Mutating a minibinder against a Bacteroidales LuxR-type protein

The target was an HTH luxR-type domain-containing protein from Bacteroidales, and the sequence used may represent only one domain of it.

Target sequence: MILNNGSRINFQKVFDQYFKSLVLFAERHLNNSEESESVTQDAFMALWENRSIFPDEISIKAYLYSTVRNKALNILKHQRIVNEYNSESLQEIDTEHYYMRSVIGEETRRMIFTAIDSLPEQCRNICLLHLDGLDNSEIAYQLNISLNTVKFHKKNAYKLLREKLQDYFYLLFFV

The site was a largely helical surface, hydrophobic at its centre and more polar around the edges. It was bound in the model by a minibinder of 65 residues.

Starting binder: RKKSSKYTWEEFMELLSGLTPPEQIMFILFYLKTGDLEEVMELLEKYMNGEFSFSFFFYDFFNFE

At the start, binder helix 2 lay against target Thr108, Met111, Ile112, Leu131, Leu161, Leu165 and Phe169. Binder helix 4 met target Tyr158, Arg162, Phe169 and Phe173, while helix 1 reached target Tyr99, Val103 and Ile104. All structures and outcomes here were computed predictions, and none came from an assay.

1. With Pro21His + Phe58Met installed, the binder was predicted to be about equivalent to the starting design. In helix 2, His21 kept the proline's contact with target Glu107, touched Gly105 and hydrogen-bonded to Thr108. In helix 4, Met58 lay against target Phe169 and Phe173, as the phenylalanine had. The pose shifted, bringing binder Tyr59 to target Phe173 and binder Phe64 to target Gln166 and Tyr170. The extra contacts brought no clear benefit, and the starting design was retained.

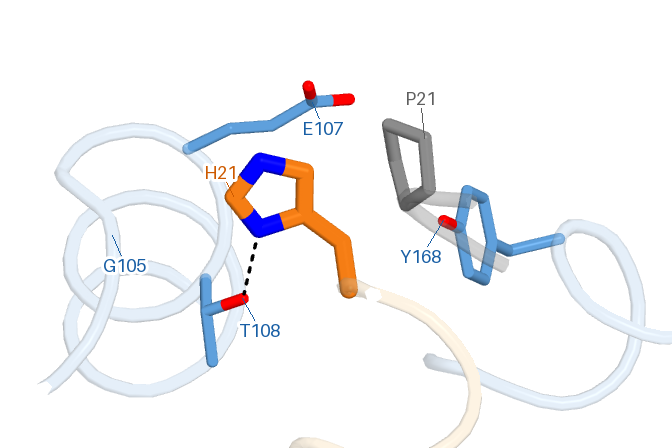
Pro21His, with the old side chain in gray, the new one in orange, and target Gly105, Glu107, Thr108 and Tyr168 in blue. The close-ups each come from a single predicted structure, whose polar contacts are dashed; some don't hold up in repeat predictions, and the text doesn't count them.

2. The effect of Lys33Arg on predicted binding was neutral. Both long, positive side chains rested on target Tyr158 from helix 2, so the local chemistry changed little. The binder moved and its Met13 lost contact with target Val103. The mutation was not kept.

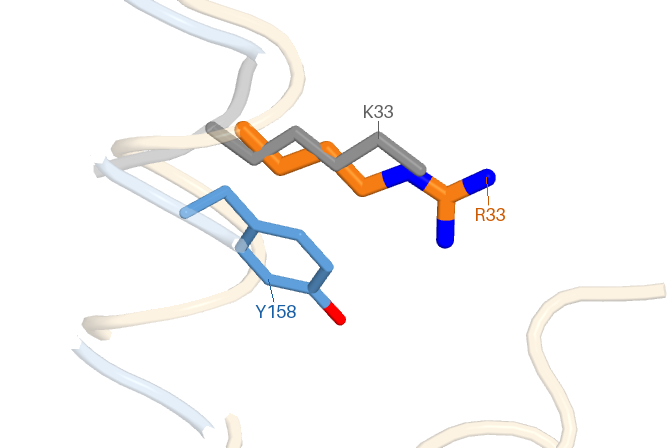
Lys33Arg beside target Tyr158.

3. The variant Met13Ile + Lys33Phe roughly matched the best design so far in computed affinity. In helix 1, Ile13 kept the methionine's contacts with target Val103 and Ile104 and added Tyr99 and Met100, while binder Phe33 stayed on target Tyr158. In the shifted pose, binder Glu10 made a backbone hydrogen bond to target Tyr99, and binder Leu15 reached target Ala62. Neither mutation was carried forward.

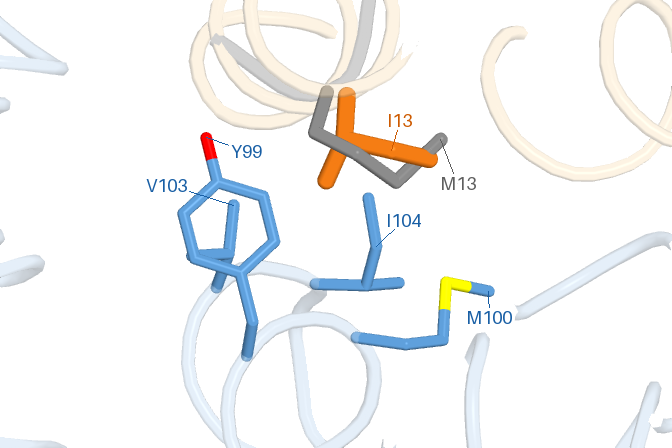
Met13Ile among target Tyr99, Met100, Val103 and Ile104, with the old binder laid onto the new pose.

4. When the binder carried Lys33Leu, its predicted affinity held steady. Leucine also leaned on target Tyr158, which suggested that this contact needed hydrocarbon surface more than positive charge. As the pose adjusted, binder Leu32 gained a backbone hydrogen bond to target Lys154, and binder Met13 left target Val103. Lys33 stayed.

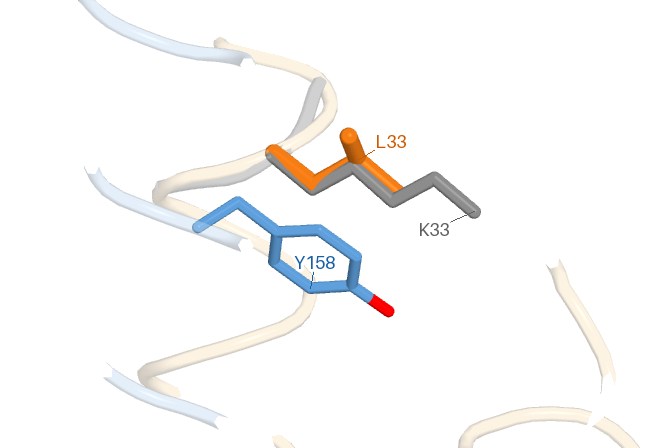
Lys33Leu beside target Tyr158, with the old binder laid onto the new pose.

5. Under Leu32Phe, the modelled affinity hardly moved. This helix 2 position already touched target Cys127, His130 and Leu131, and the larger ring also reached Leu161 as the pose shifted. The pocket seemed to accept the extra bulk without rewarding it, and the binder kept Leu32.

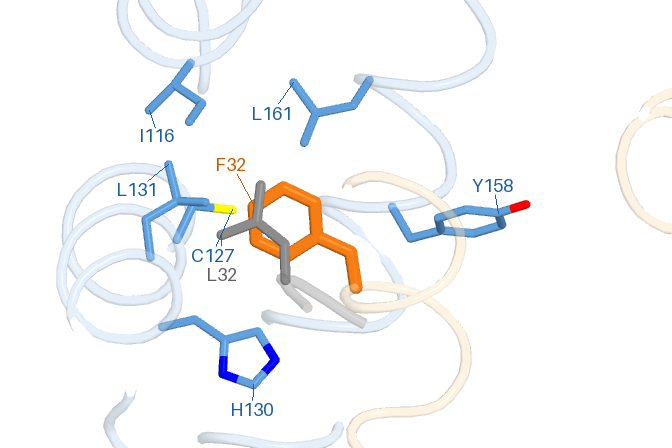
Leu32Phe among target Ile116, Cys127, His130, Leu131, Tyr158 and Leu161.

6. With Met26Ile installed, the binder was predicted to be about as good as before. Either hydrophobic side chain covered target Phe169 from helix 2. Elsewhere, binder Glu11 and Leu15 gained target Ile58 and Lys61 respectively, but Glu11 came near the like charge of target Asp56, and binder Met13 and Ser17 lost target Val103. Gains and losses may have cancelled, and the mutation was dropped.

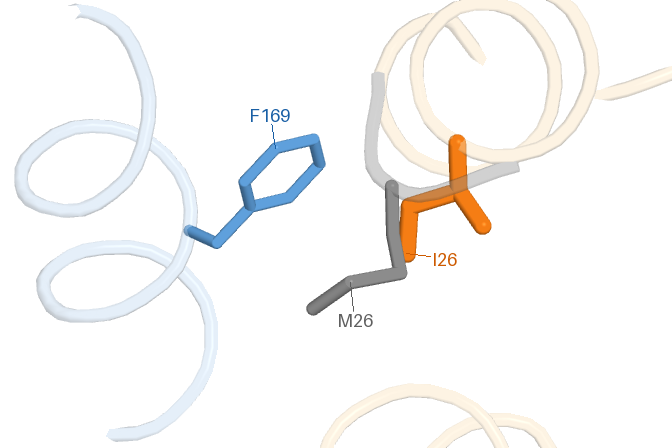
Met26Ile beside target Phe169.

7. The effect of Arg1Met + Lys6Met on computed binding was neutral. Both positions lay in the binder's opening loop. The backbone hydrogen bond from Arg1 to target Asp135 disappeared, position 6 had no stable partner before or after, and binder Met13 slipped off target Val103. That hydrogen bond apparently mattered little. Neither mutation was kept.

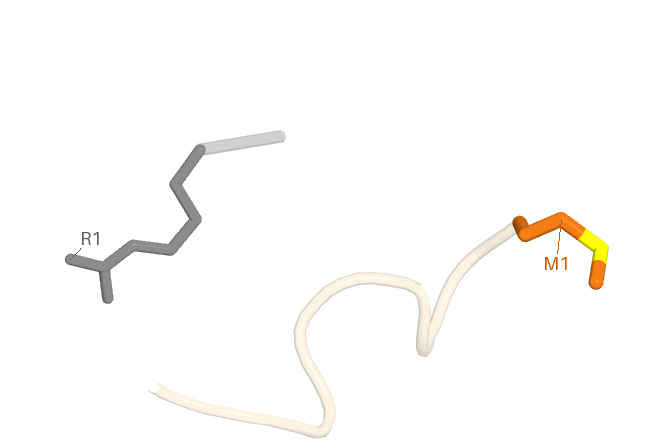
Arg1Met, with the old binder laid onto the new pose and no target residue near enough to draw.

8. The variant Phe62Tyr was about level with the best design so far in predicted affinity. In helix 4, Phe62 had touched target Arg162 and Phe169. The tyrosine kept Phe169 but exchanged Arg162 for target Gln166, hydrogen-bonding to its backbone in a shifted pose. This looked like an even trade, and it was not adopted.

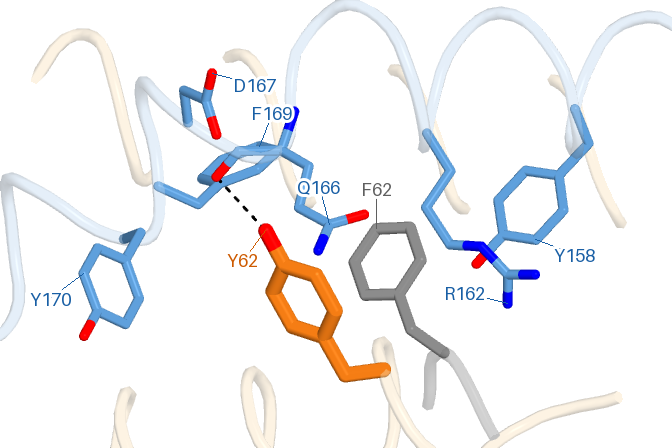
Phe62Tyr among target Tyr158, Arg162, Gln166, Asp167, Phe169 and Tyr170.

9. When the binder carried Ile28Tyr, its predicted affinity fell. Ile28 had sat in the middle of helix 2 against target Ile112. The variant could not be placed reliably, so its contacts were unknown, but a bulky ring with a polar hydroxyl plausibly fitted badly into this hydrophobic spot. Ile28 was retained.

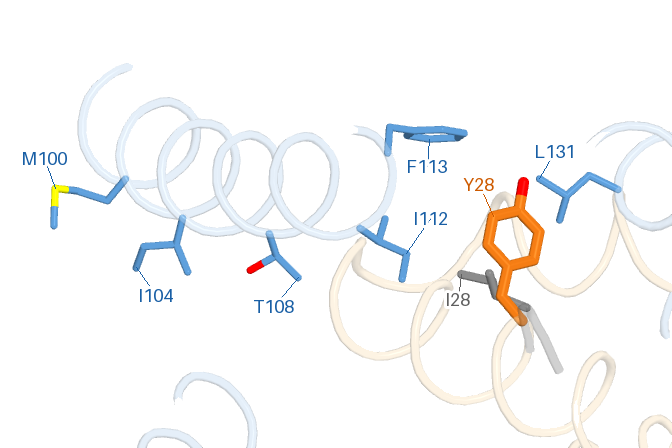
Ile28Tyr among target Met100, Ile104, Thr108, Ile112, Phe113 and Leu131.

10. Under Arg1Lys + Glu10Asp, the computed affinity stayed about the same. Both mutations preserved charge, yet the pose shifted, position 1 lost its backbone hydrogen bond to target Asp135, and the shorter Asp10 in helix 1 no longer rested on target Tyr99. Both contacts seemed dispensable, and the starting design remained the best so far.

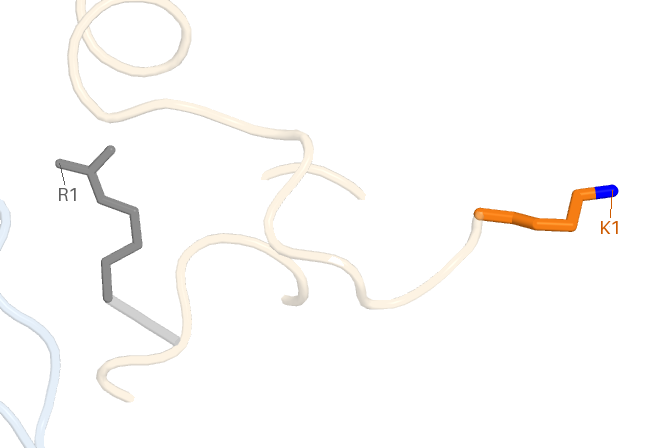
Arg1Lys, with the old binder laid onto the new pose and no target residue within drawing range.

11. With Pro21Leu + Ile25Lys + Phe62Asn installed, the binder was predicted to be inferior, and no trustworthy pose emerged. Pro21 had touched target Glu107, and binder Phe62 had covered target Arg162 and Phe169. Binder Ile25 had nestled among target Thr108, Met111, Ile112, Tyr168 and Phe169. Burying a lysine's charge there was a likely cause, although the three mutations were not separated. All were discarded.

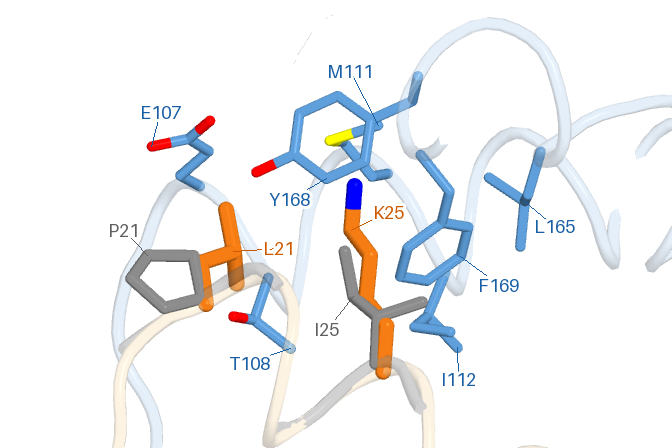
Ile25Lys and Pro21Leu near target Glu107, Thr108, Met111, Ile112, Tyr168 and Phe169, with the variant laid onto the earlier pose.

12. The effect of Gln24Arg + Lys33Met + Phe58Tyr on predicted binding was negative, and the variant's position on the target was uncertain. In helix 2, Gln24 had hydrogen-bonded to target Thr108, a fit that the longer, charged arginine may have spoiled. Binder Tyr58 also added a hydroxyl where phenylalanine had met target Phe169 and Phe173. Met33 seemed the least likely cause, given the earlier tolerance at that binder position. The set was rejected.

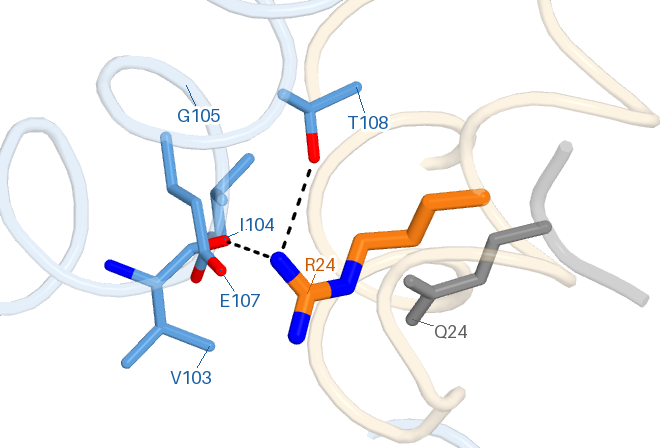
Gln24Arg near target Val103, Ile104, Gly105, Glu107 and Thr108.

13. The variant Phe61Val + Phe62Met showed a large increase in predicted affinity over the best design so far. At the end of helix 4, Val61 gave up the phenylalanine's contact with target Tyr158. Binder Met62 took over that contact and made a backbone hydrogen bond to target Arg162, replacing the old ring's packing on Arg162 and Phe169. In the new pose, binder Asn63 also made a backbone hydrogen bond to target Arg162, and binder Phe64 settled on target Arg162 and Gln166. Removing two adjacent rings may have let the binder's tail seat better, though neither mutation could be credited alone. Both were carried forward.

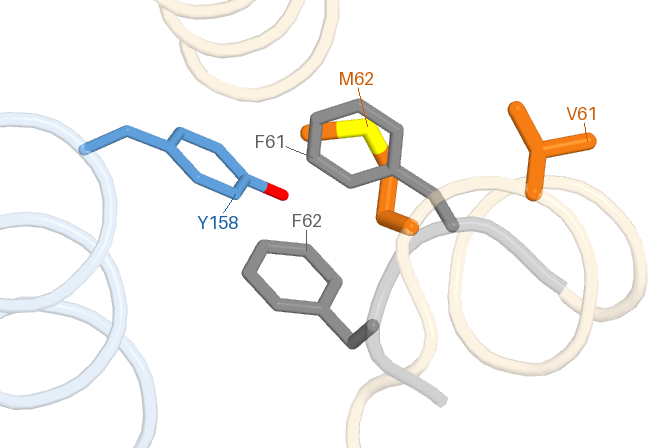
Phe61Val and Phe62Met beside target Tyr158, with the old binder laid onto the new pose.

14. When the binder also carried Trp9Tyr + Glu10Arg + Glu14Asp, its predicted affinity rose. All three lay in helix 1. Tyr9 kept the tryptophan's contacts with target Leu131 and Gly133, added Asp132, and hydrogen-bonded to the Leu131 backbone. Binder Glu10 had by now no stable partner, whereas Arg10 lay against target Tyr99. Binder Glu14 had only grazed target Ala62, whereas Asp14 hydrogen-bonded to target Ser66 and Tyr99. Binder Glu11 also gained target Ala62, and binder Met13 gained target Tyr99 and Met100. Better placed polar groups probably helped to seat the helix, and the three were kept together.

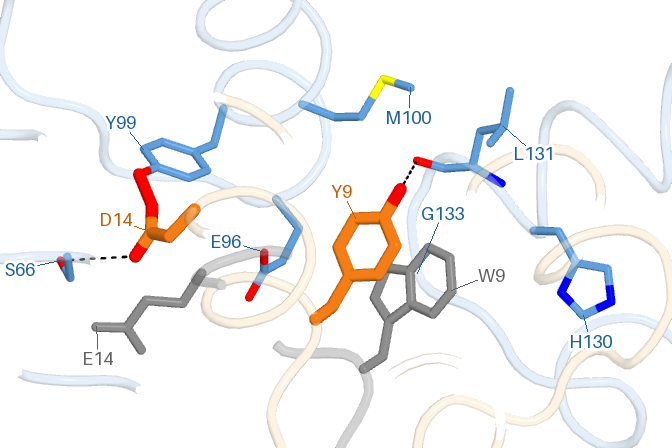
Trp9Tyr and Glu14Asp with target Ser66, Glu96, Tyr99, Met100, His130, Leu131 and Gly133.

15. Under Ser17Thr + Ile28Ala + Phe64Leu, the computed affinity moved sharply downward, leaving no dependable pose. In helix 1, Ser17 had hydrogen-bonded to target Arg69 and touched Val103, where a branched threonine might have been crowded. The other mutations shrank side chains that had rested on the target, binder Ile28 on Ile112 and binder Phe64 on Arg162 and Gln166. Taken with round 9, this suggested that position 28 needed a medium-sized hydrophobic residue, but any of the three could have contributed. None was kept.

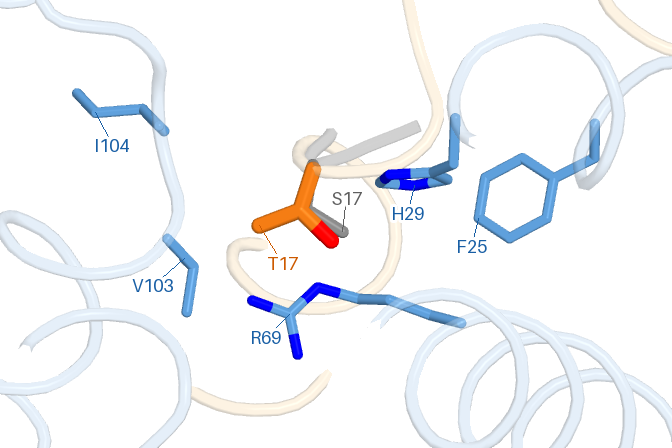
Ser17Thr near target Phe25, His29, Arg69, Val103 and Ile104, with the variant laid onto the earlier pose.

16. With Lys33Arg installed on the best design so far, the binder was predicted to be inferior. Arg33 still rested on target Tyr158, but the pose shifted. Binder Val61 gained a backbone hydrogen bond to that tyrosine, and binder Met62 packed against target Arg162 and Gln166. Meanwhile, binder Glu11 lost target Ala62, and binder Asp14 lost both its packing and its hydrogen bond with target Ser66. The same mutation had been neutral in round 2, so its cost may have come from disturbing helix 1 contacts acquired since then. Lys33 stayed.

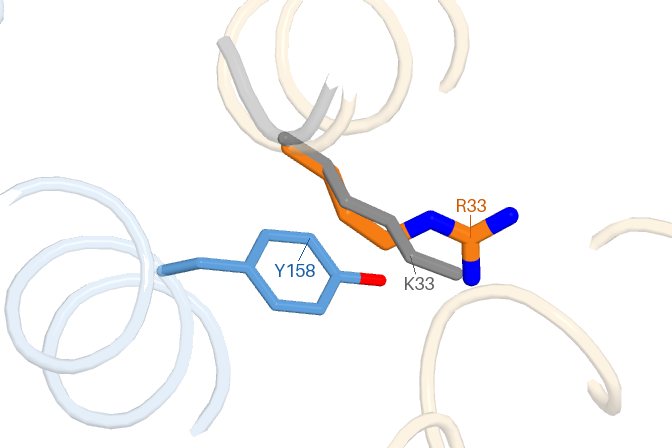
Lys33Arg beside target Tyr158, with the old binder laid onto the new pose.

17. The effect of Ser5Arg on predicted binding was positive. In the opening loop, Ser5 had made no lasting contact, but the long arginine reached target Pro55 and formed a salt bridge with Asp56, probably tethering the loop. Binder Arg10 also gained a salt bridge with target Glu96, while binder Asp14 picked up target Ala62 and lost its hydrogen bond to Ser66. That bond therefore seemed not to be essential. The mutation was kept.

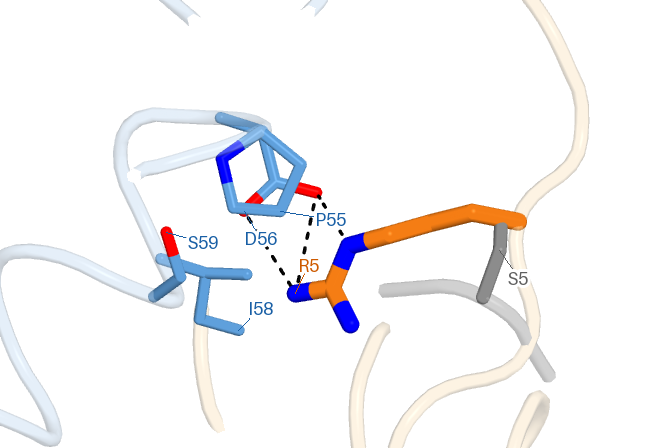
Ser5Arg near target Pro55, Asp56, Ile58 and Ser59.

The best design overall came from round 17 and carried Ser5Arg + Trp9Tyr + Glu10Arg + Glu14Asp + Phe61Val + Phe62Met. It was predicted to bind far better than the start, and its interface was modelled with confidence.

Final binder: RKKSRKYTYREFMDLLSGLTPPEQIMFILFYLKTGDLEEVMELLEKYMNGEFSFSFFFYDVMNFE

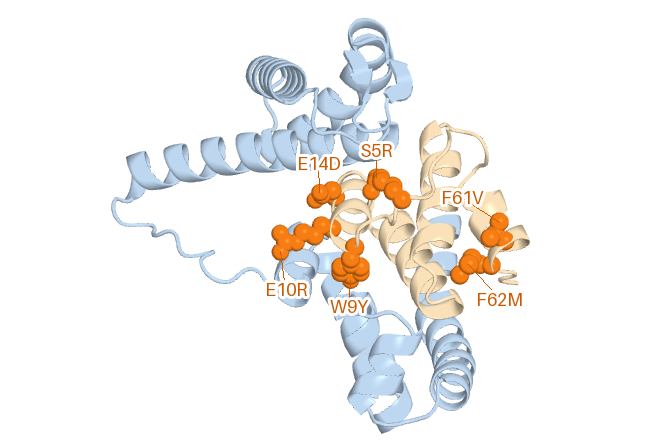
The final complex, with the target in pale blue, the binder in pale orange and the side chains that differ from the start as orange spheres.

At the centre of this target's site, the predictions favored a hydrophobic face on binder helix 2. Ile25 and Ile28 gathered around target Ile112, Leu29 met target Leu161 and Leu165, and Leu32 lay against target Cys127, His130 and Leu131. Binder Met26, Phe54 and Phe58 covered target Phe169, while binder Gln24 supplied a neutral hydrogen-bonding partner for target Thr108.

The predicted gains came on either side of that core. Near target Tyr158 and Arg162, valine and methionine at binder positions 61 and 62 were strongly favored as a pair over two phenylalanines. In helix 1, Tyr9, Arg10 and Asp14 were favored as a group, offering polar partners to the target's Leu131 backbone, Glu96 and Tyr99. A long, positive arginine at binder position 5, facing target Asp56, helped on its own.

The predictions disfavored tyrosine at binder position 28 and, in the improved design, arginine at 33. They also disfavored combinations that put a positive charge at 24 or 25, or that shrank 28 and 64. Extra contacts alone often changed little, so the favored approach was to preserve the hydrophobic core and match size and charge around its edges.